Q: The target is a bacterial protein of the bifunctional nuclease family, or possibly one domain of it.

Its sequence is: MHKVIVMGITFDSTNNSPVVILKDANNERILPIWIGPFEANSILMELEGIKTPRPMTHDLAKRIIHSLGAKVESVIINDIKDNTFYAQINLVTDGSTTAIDSRPSDAIAIAIRTSSPIYVADHVIAIGHITKDNQETKERVKEFINQLKPEDFINAEDDK

The starting design, a 68-residue minibinder, is: MRRRPPTERDRRIYRGARADIRARAERAGGNVEAFEAEISIAMRRHGASLRAVFRVIRKFERFEREHQ

In silico complex, binder last:
């Protein structure tokens, strides 16, 4: 098992899809997971501490879990098959454990709301991770940052 | 088609987010996905909309394709 943290959300413009970026807590491995836009927004809002007037779906899920006397012990990204990631949410009630199958996006969204650890199985991180220090990319990144302009930031209102 | 000029709010977000992105770029270690994640965090911290975040990420991805 590898403990990971959520670095943030990026966007794959080729597939027009958000991507959650997980980082191994103990090394430079990065695991990208393609997710849906609603789940991406949910993750981003919680990472930034943004509150909504009404609970979102993942806030409701947390409230249901807790109202039944359960705690989220952990979330595990436990498998990858045919480029699809699978997850489980581990719940604890009075010392009994229950594992619930989940999409990784939902499991992650719940884990960050409950401050629960996120783990990735050894074979999943081995198959899905990206690791490289690329000097050429570092230099291009600096150039890109210098090219940013105020016009790129128009429509800078908070999403709801 | 004409673009609207940036507001003072837009310019404030730009200044803060760009400085934050620059500071965070070293942590990305030359990894494109890690850098894109740092863009999203920095921009959201400074009040940029999700739409603006995706626009900047798309701009970076075009920049990368053109410089390979």

Where does it sit on the target?

A: Its three helices meet a site made of strands near the target's N-terminus, including M7 to F11, the helix carrying E48, and a C-terminal stretch that includes F144 and F153. All structures and outcomes described here are model predictions rather than experimental measurements. Each trial alters the best binder so far, called the parent, and is compared with it.

Q: Trial 1 is R3P, in the binder's opening loop, where R3 grazes target E151. What happens?

A: Predicted binding is about the same, so the parent stays. P3 makes no lasting contact, and the arginine probably contributes little.

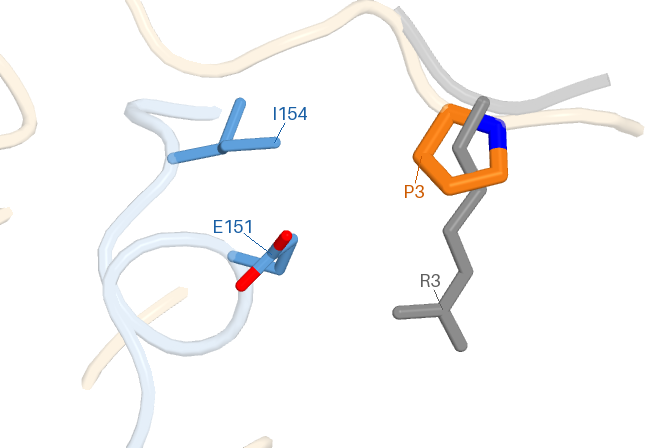
R3P near target E151 and I154, with the old side chain gray, the new one orange and target residues blue. Here and below, any dashes link polar atoms that lie close in one sampled model; the discussion ignores those that don't recur across predictions.

Q: In helix 3, binder R58 lies against target F11 and S13. What does R58K do?

A: The modelled interaction hardly changes, and the parent is kept. K58 has no steady partner and binder I57 leaves target F11, suggesting that these contacts are dispensable.

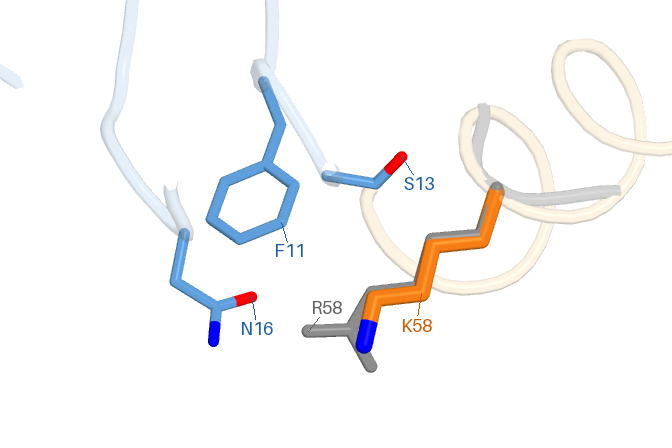
R58K beside target F11, S13 and N16.

Q: Its neighbor K59 touches target F144 and D152, forming a salt bridge with D152. What about K59D?

A: It is predicted to destabilize the complex greatly and is dropped. The model cannot place this variant reliably, so its contacts are unknown. Plausibly, attraction to target D152 turns into repulsion between like charges.

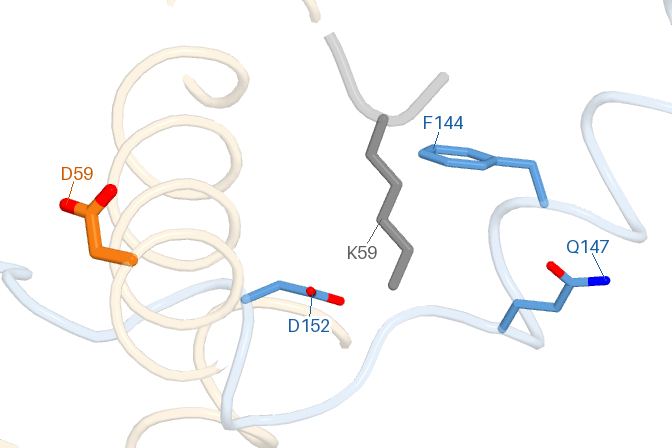
K59D overlaid on the parent's pose, with target F144, Q147 and D152.

Q: In helix 2, binder E33 rests against target I21 and I130. How does E33L fare?

A: Predicted binding is stronger, and this becomes the parent. L33 keeps both partners and adds target P32, although binder I57 and R58 leave target F11. Leucine likely suits this nonpolar patch better than a charged side chain does.

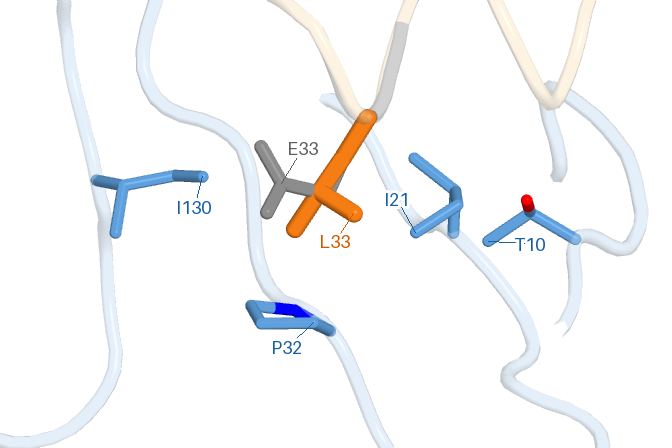
E33L among target T10, I21, P32 and I130.

Q: With L33 touching target I21, P32 and I130, what comes of L33V?

A: The modelled interaction gets weaker, so leucine stays. V33 meets target I21 and I130 but misses P32. Being nonpolar is apparently not enough, and leucine's extra reach may matter.

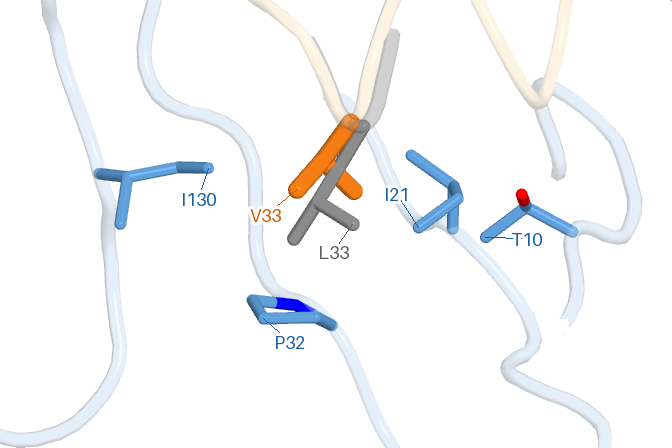
L33V among target T10, I21, P32 and I130.

Q: Binder E36, also in helix 2, touches target T10 and hydrogen-bonds to it. What does E36V do?

A: That variant is far less likely to bind, by the model, and is discarded. V36 still touches target T10, but its side chain cannot hydrogen-bond, which probably explains the loss.

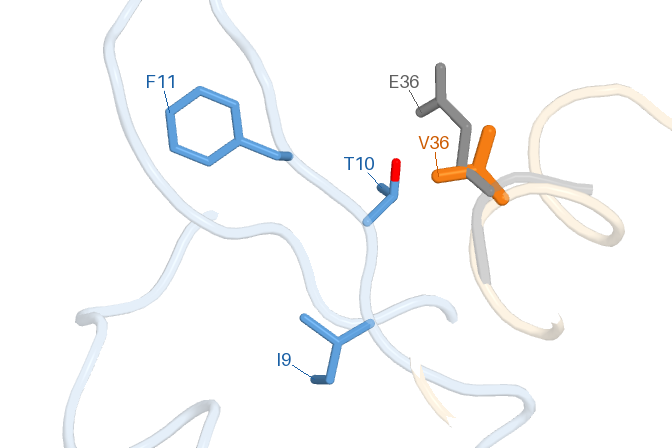
E36V beside target I9, T10 and F11.

Q: Trial 7 is I13R/S40T. Binder I13, in helix 1, touches target F153, while S40, in helix 2, hydrogen-bonds to the backbone of target I9. What is the result?

A: The pair is predicted to stabilize the complex greatly, and both substitutions enter the parent. R13 still touches target F153 and adds a hydrogen bond to its backbone. T40 keeps its hydrogen bond and settles against target I9 and L44, plausibly using its extra methyl group. Contacts also shift elsewhere, and this trial alone cannot divide the credit.

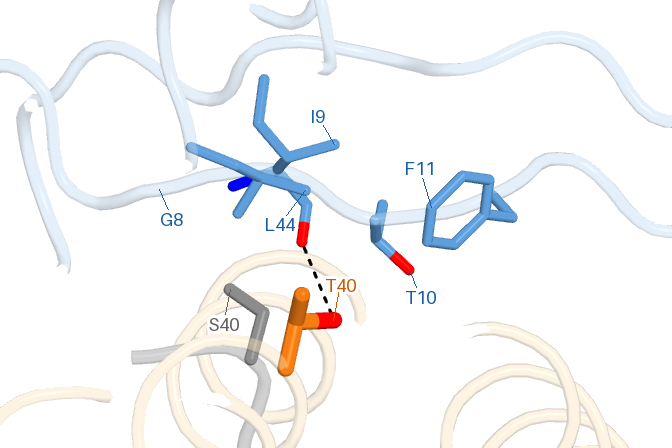
S40T with target G8, I9, T10, F11 and L44.

Q: Binder E36 still touches and hydrogen-bonds to target T10. How about E36A?

A: Predicted binding is weaker, so E36 remains. Alanine touches target T10 without the hydrogen bond, again the likely cost, though several other contacts rearrange.

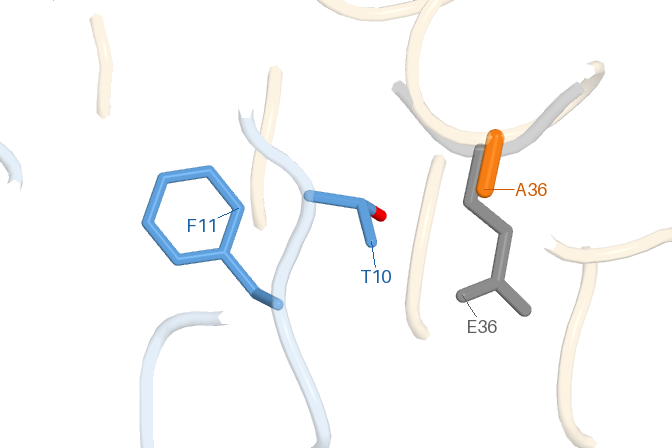
E36A beside target T10 and F11.

Q: And E36M, replacing the same partner of target T10?

A: The modelled interaction gets much weaker, and the parent stands. M36 touches target T10 with no hydrogen bond, while binder N31, L33 and A37 lose contact with target I30, I130 and I21, respectively. Valine, alanine and methionine all lack the bond, and the larger two may also fit awkwardly.

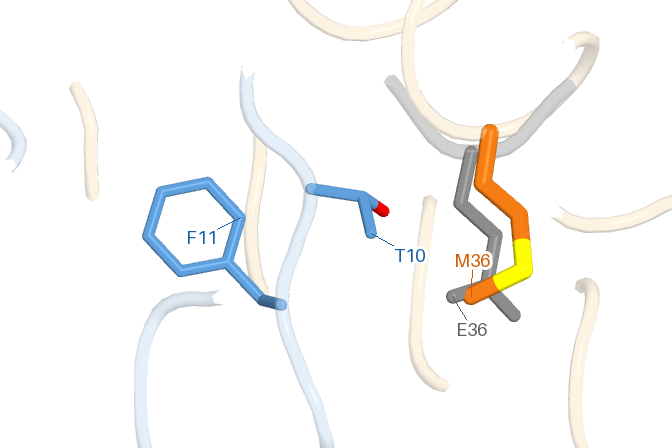
E36M beside target T10 and F11.

Q: Binder R13 touches target F153 and hydrogen-bonds to its backbone. What follows from R13L?

A: The variant is about as likely to bind, by the model, so R13 stays. L13 touches target F153 without that bond. Arginine therefore seems unnecessary, which points to S40T as the main source of trial 7's gain, though S40T is not tried alone.

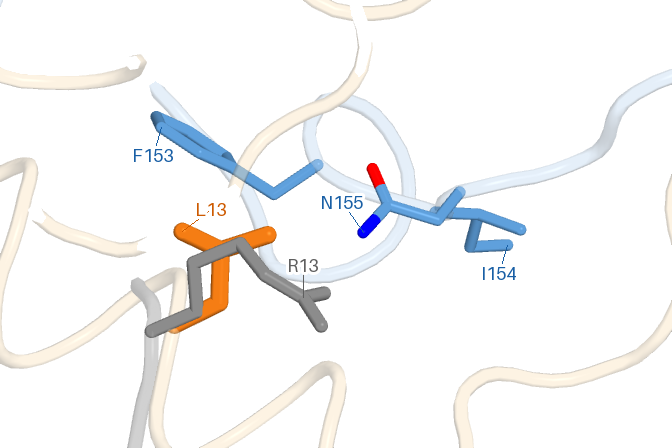
R13L near target F153, I154 and N155.

Q: Binder E38, in helix 2, only brushes target M7. What does E38Q change?

A: The modelled interaction gets stronger, giving a new parent. Q38 lies against target M7 and hydrogen-bonds to its backbone. Binder A37 also regains that residue, while contacts with target L47 and E48 are lost. The likely advantage is that an amide can donate a hydrogen bond, which a charged carboxylate cannot.

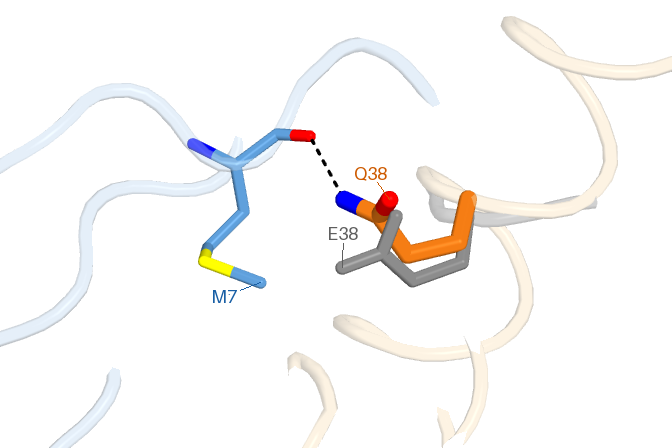
E38Q beside target M7.

Q: In this parent, binder R3 rests on target I154. What about R3A?

A: Predicted binding holds level, and the substitution is not kept. A3 has no steady contact, but binder R4 takes up target I154, perhaps compensating.

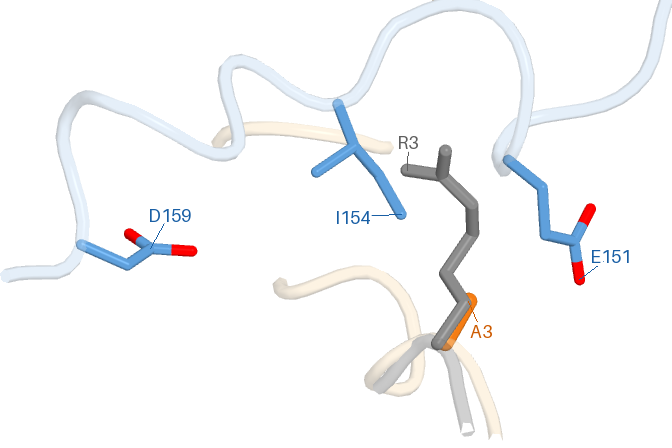
R3A near target E151, I154 and D159.

Q: Trial 13 is R3L/R51S. Binder R3 touches target I154, and R51, in helix 3, touches target A156. What happens?

A: The pair is predicted to neither stabilize nor destabilize the complex appreciably, so the parent stays. L3 only skims target E151 and I154, as S51 does target A156. Both positions seem peripheral.

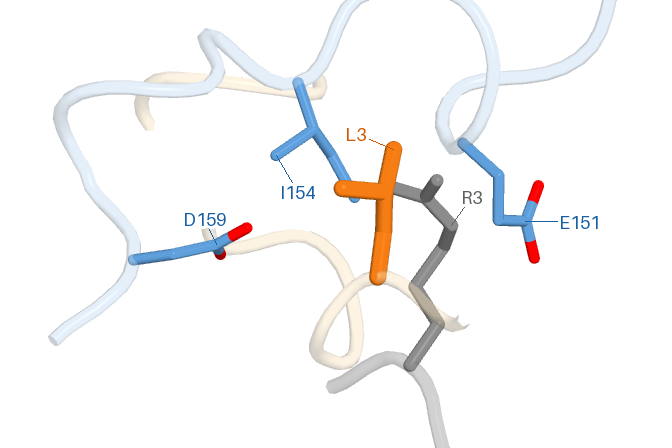
R3L near target E151, I154 and D159.

Q: Binder Y14, in helix 1, touches target L148, K149, P150 and F153 and hydrogen-bonds to the L148 backbone. How does Y14I fare?

A: Predicted binding is far weaker, and tyrosine is retained. I14 touches target P150, F153 and I154 but loses L148 and K149, along with the hydrogen bond. Binder P6 also leaves target P150 and E151. Isoleucine probably cannot replace the broad ring and its hydroxyl.

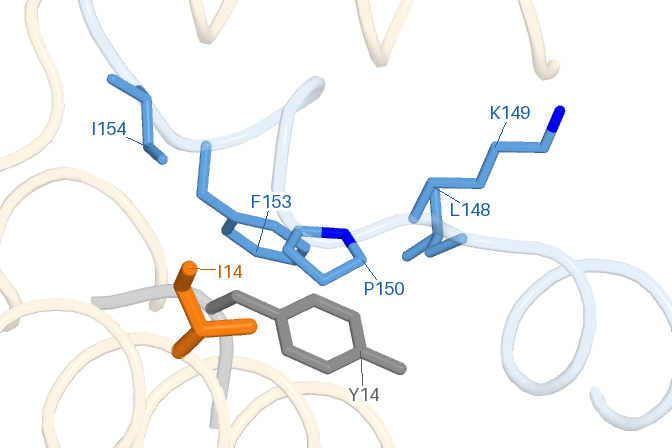
Y14I with target L148, K149, P150, F153 and I154.

Q: Trial 15 is R27H/F63L. Binder R27, in helix 1, grazes target M7 and K23, while F63, in helix 3, lies against target R140, E143, F144 and Q147. What is the outcome?

A: This variant is less likely to bind, by the model, and neither substitution is kept. H27 grazes the same residues, whereas L63 retains only target F144. Losing the ring is the likelier cause, but neither change is isolated.

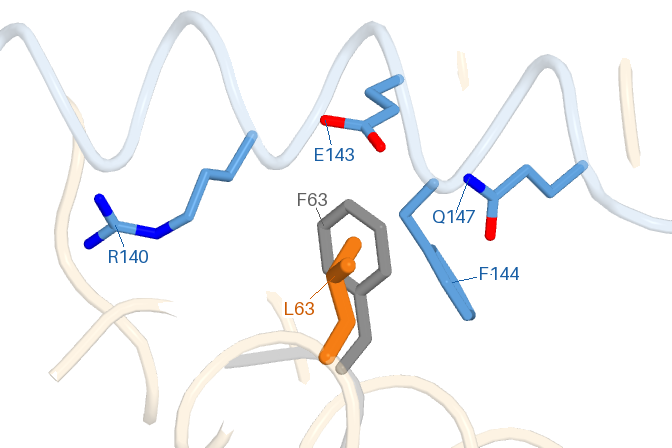
F63L against target R140, E143, F144 and Q147.

Q: Binder E61, in helix 3, now makes only glancing contact with target S13. What does E61Q do?

A: The modelled interaction is essentially unchanged, and the parent stays. Q61 hydrogen-bonds to the backbone of target F11, which gains binder I57 as a neighbor and loses binder L50. The contacts do not explain why the added bond brings no benefit.

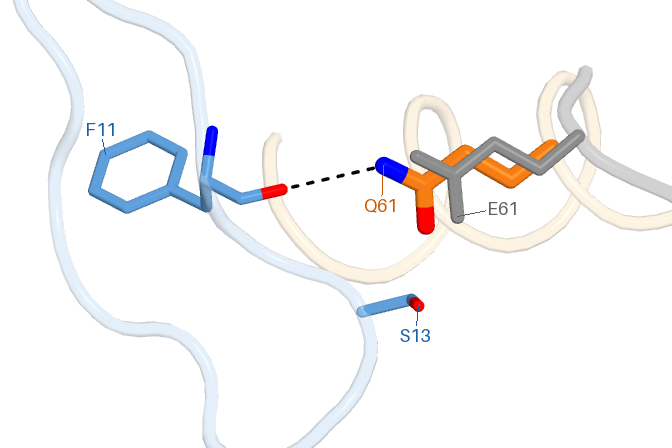
E61Q beside target F11 and S13.

Q: In the loop before helix 3, binder S49 touches target N155 and hydrogen-bonds to it through its own backbone. And S49V?

A: Predicted binding is much the same, so serine stays. V49 keeps both interactions, probably because a backbone bond needs no particular side chain.

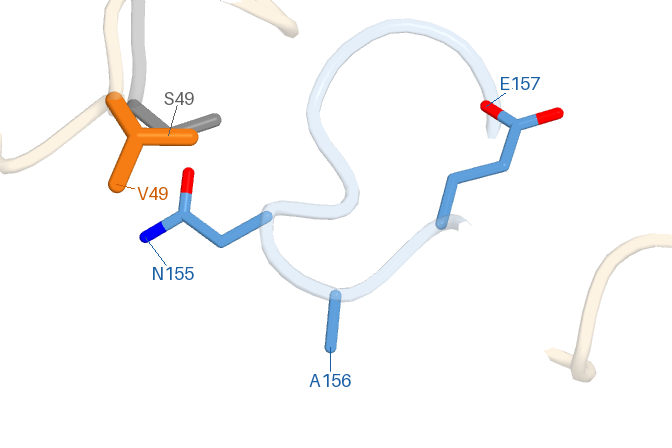
S49V near target N155, A156 and E157.

Q: What about Y14R, given the tyrosine's hydrogen bond to target L148 and its contacts with L148, K149, P150 and F153?

A: It is predicted to destabilize the complex severely and is dropped. R14 touches only target F153, binder P6 again loses its partners, and binder D10 leaves target I154. Length and hydrogen-bond donors apparently do not make up for tyrosine's shape.

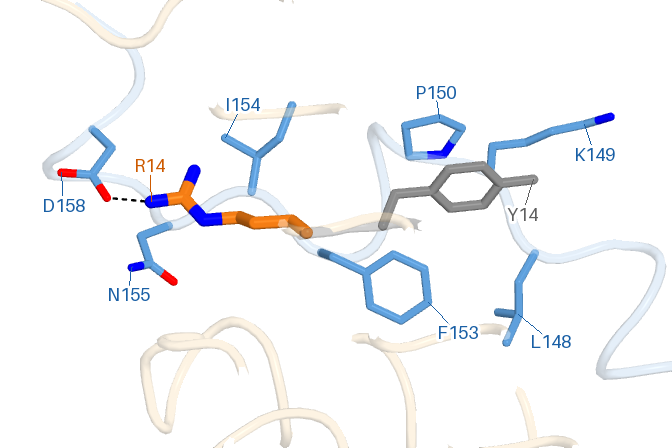
Y14R with target residues including L148, K149, P150 and F153.

Q: Binder Q38 touches target M7 and hydrogen-bonds to its backbone. What does Q38N do?

A: The modelled interaction gets weaker, so glutamine stays. N38 has no steady contact, and binder A37 also loses target M7. With one methylene fewer, the amide probably cannot reach.

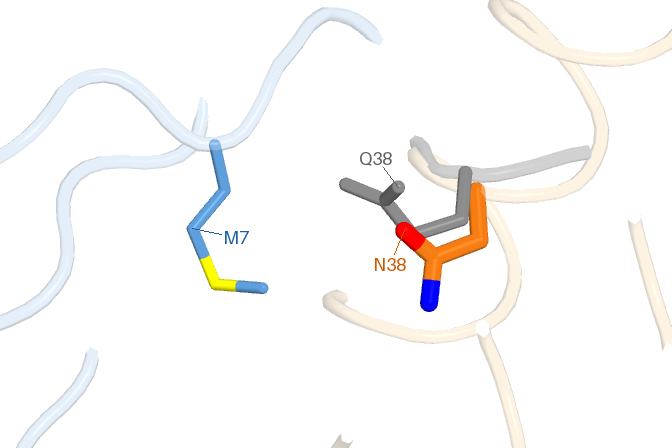
Q38N beside target M7.

Q: Which design is best overall?

A: The one carrying I13R/E33L/Q38 in place of E38 and T40 in place of S40, written I13R/E33L/E38Q/S40T. Its predicted binding is far stronger than the starting design's, and its interface is modelled with confidence.

Its sequence is: MRRRPPTERDRRRYRGARADIRARAERAGGNVLAFEAQITIAMRRHGASLRAVFRVIRKFERFEREHQ

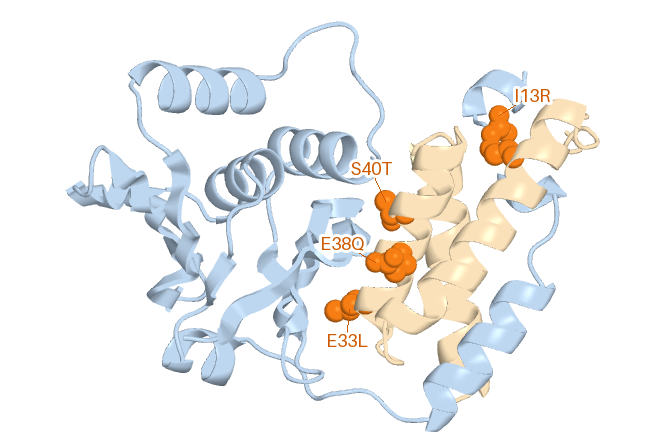
The whole final complex, with the target pale blue, the binder pale orange and side chains that differ from the start as orange spheres.

Q: What does this target want from a binder?

A: Along the target's strands, the predictions favor a helix 2 that combines nonpolar fit with well-placed hydrogen bonds. That means leucine at binder position 33 for the patch around target I21 and I130, glutamate at 36 for target T10, and glutamine at 38 to reach the backbone of target M7. Threonine at 40, by target I9 and L44, probably helps too.

Against the target's C-terminal stretch, they favor tyrosine at binder position 14, lysine at 59 facing target D152 and, less certainly, phenylalanine at 63. Binder positions 3, 49, 51, 58 and 61 tolerate the substitutions tried, and 13 accepts arginine or leucine.

The predictions argue against a nonpolar residue at binder position 36, a negative charge at 59, shorter side chains at 33 or 38, and giving up the tyrosine at 14.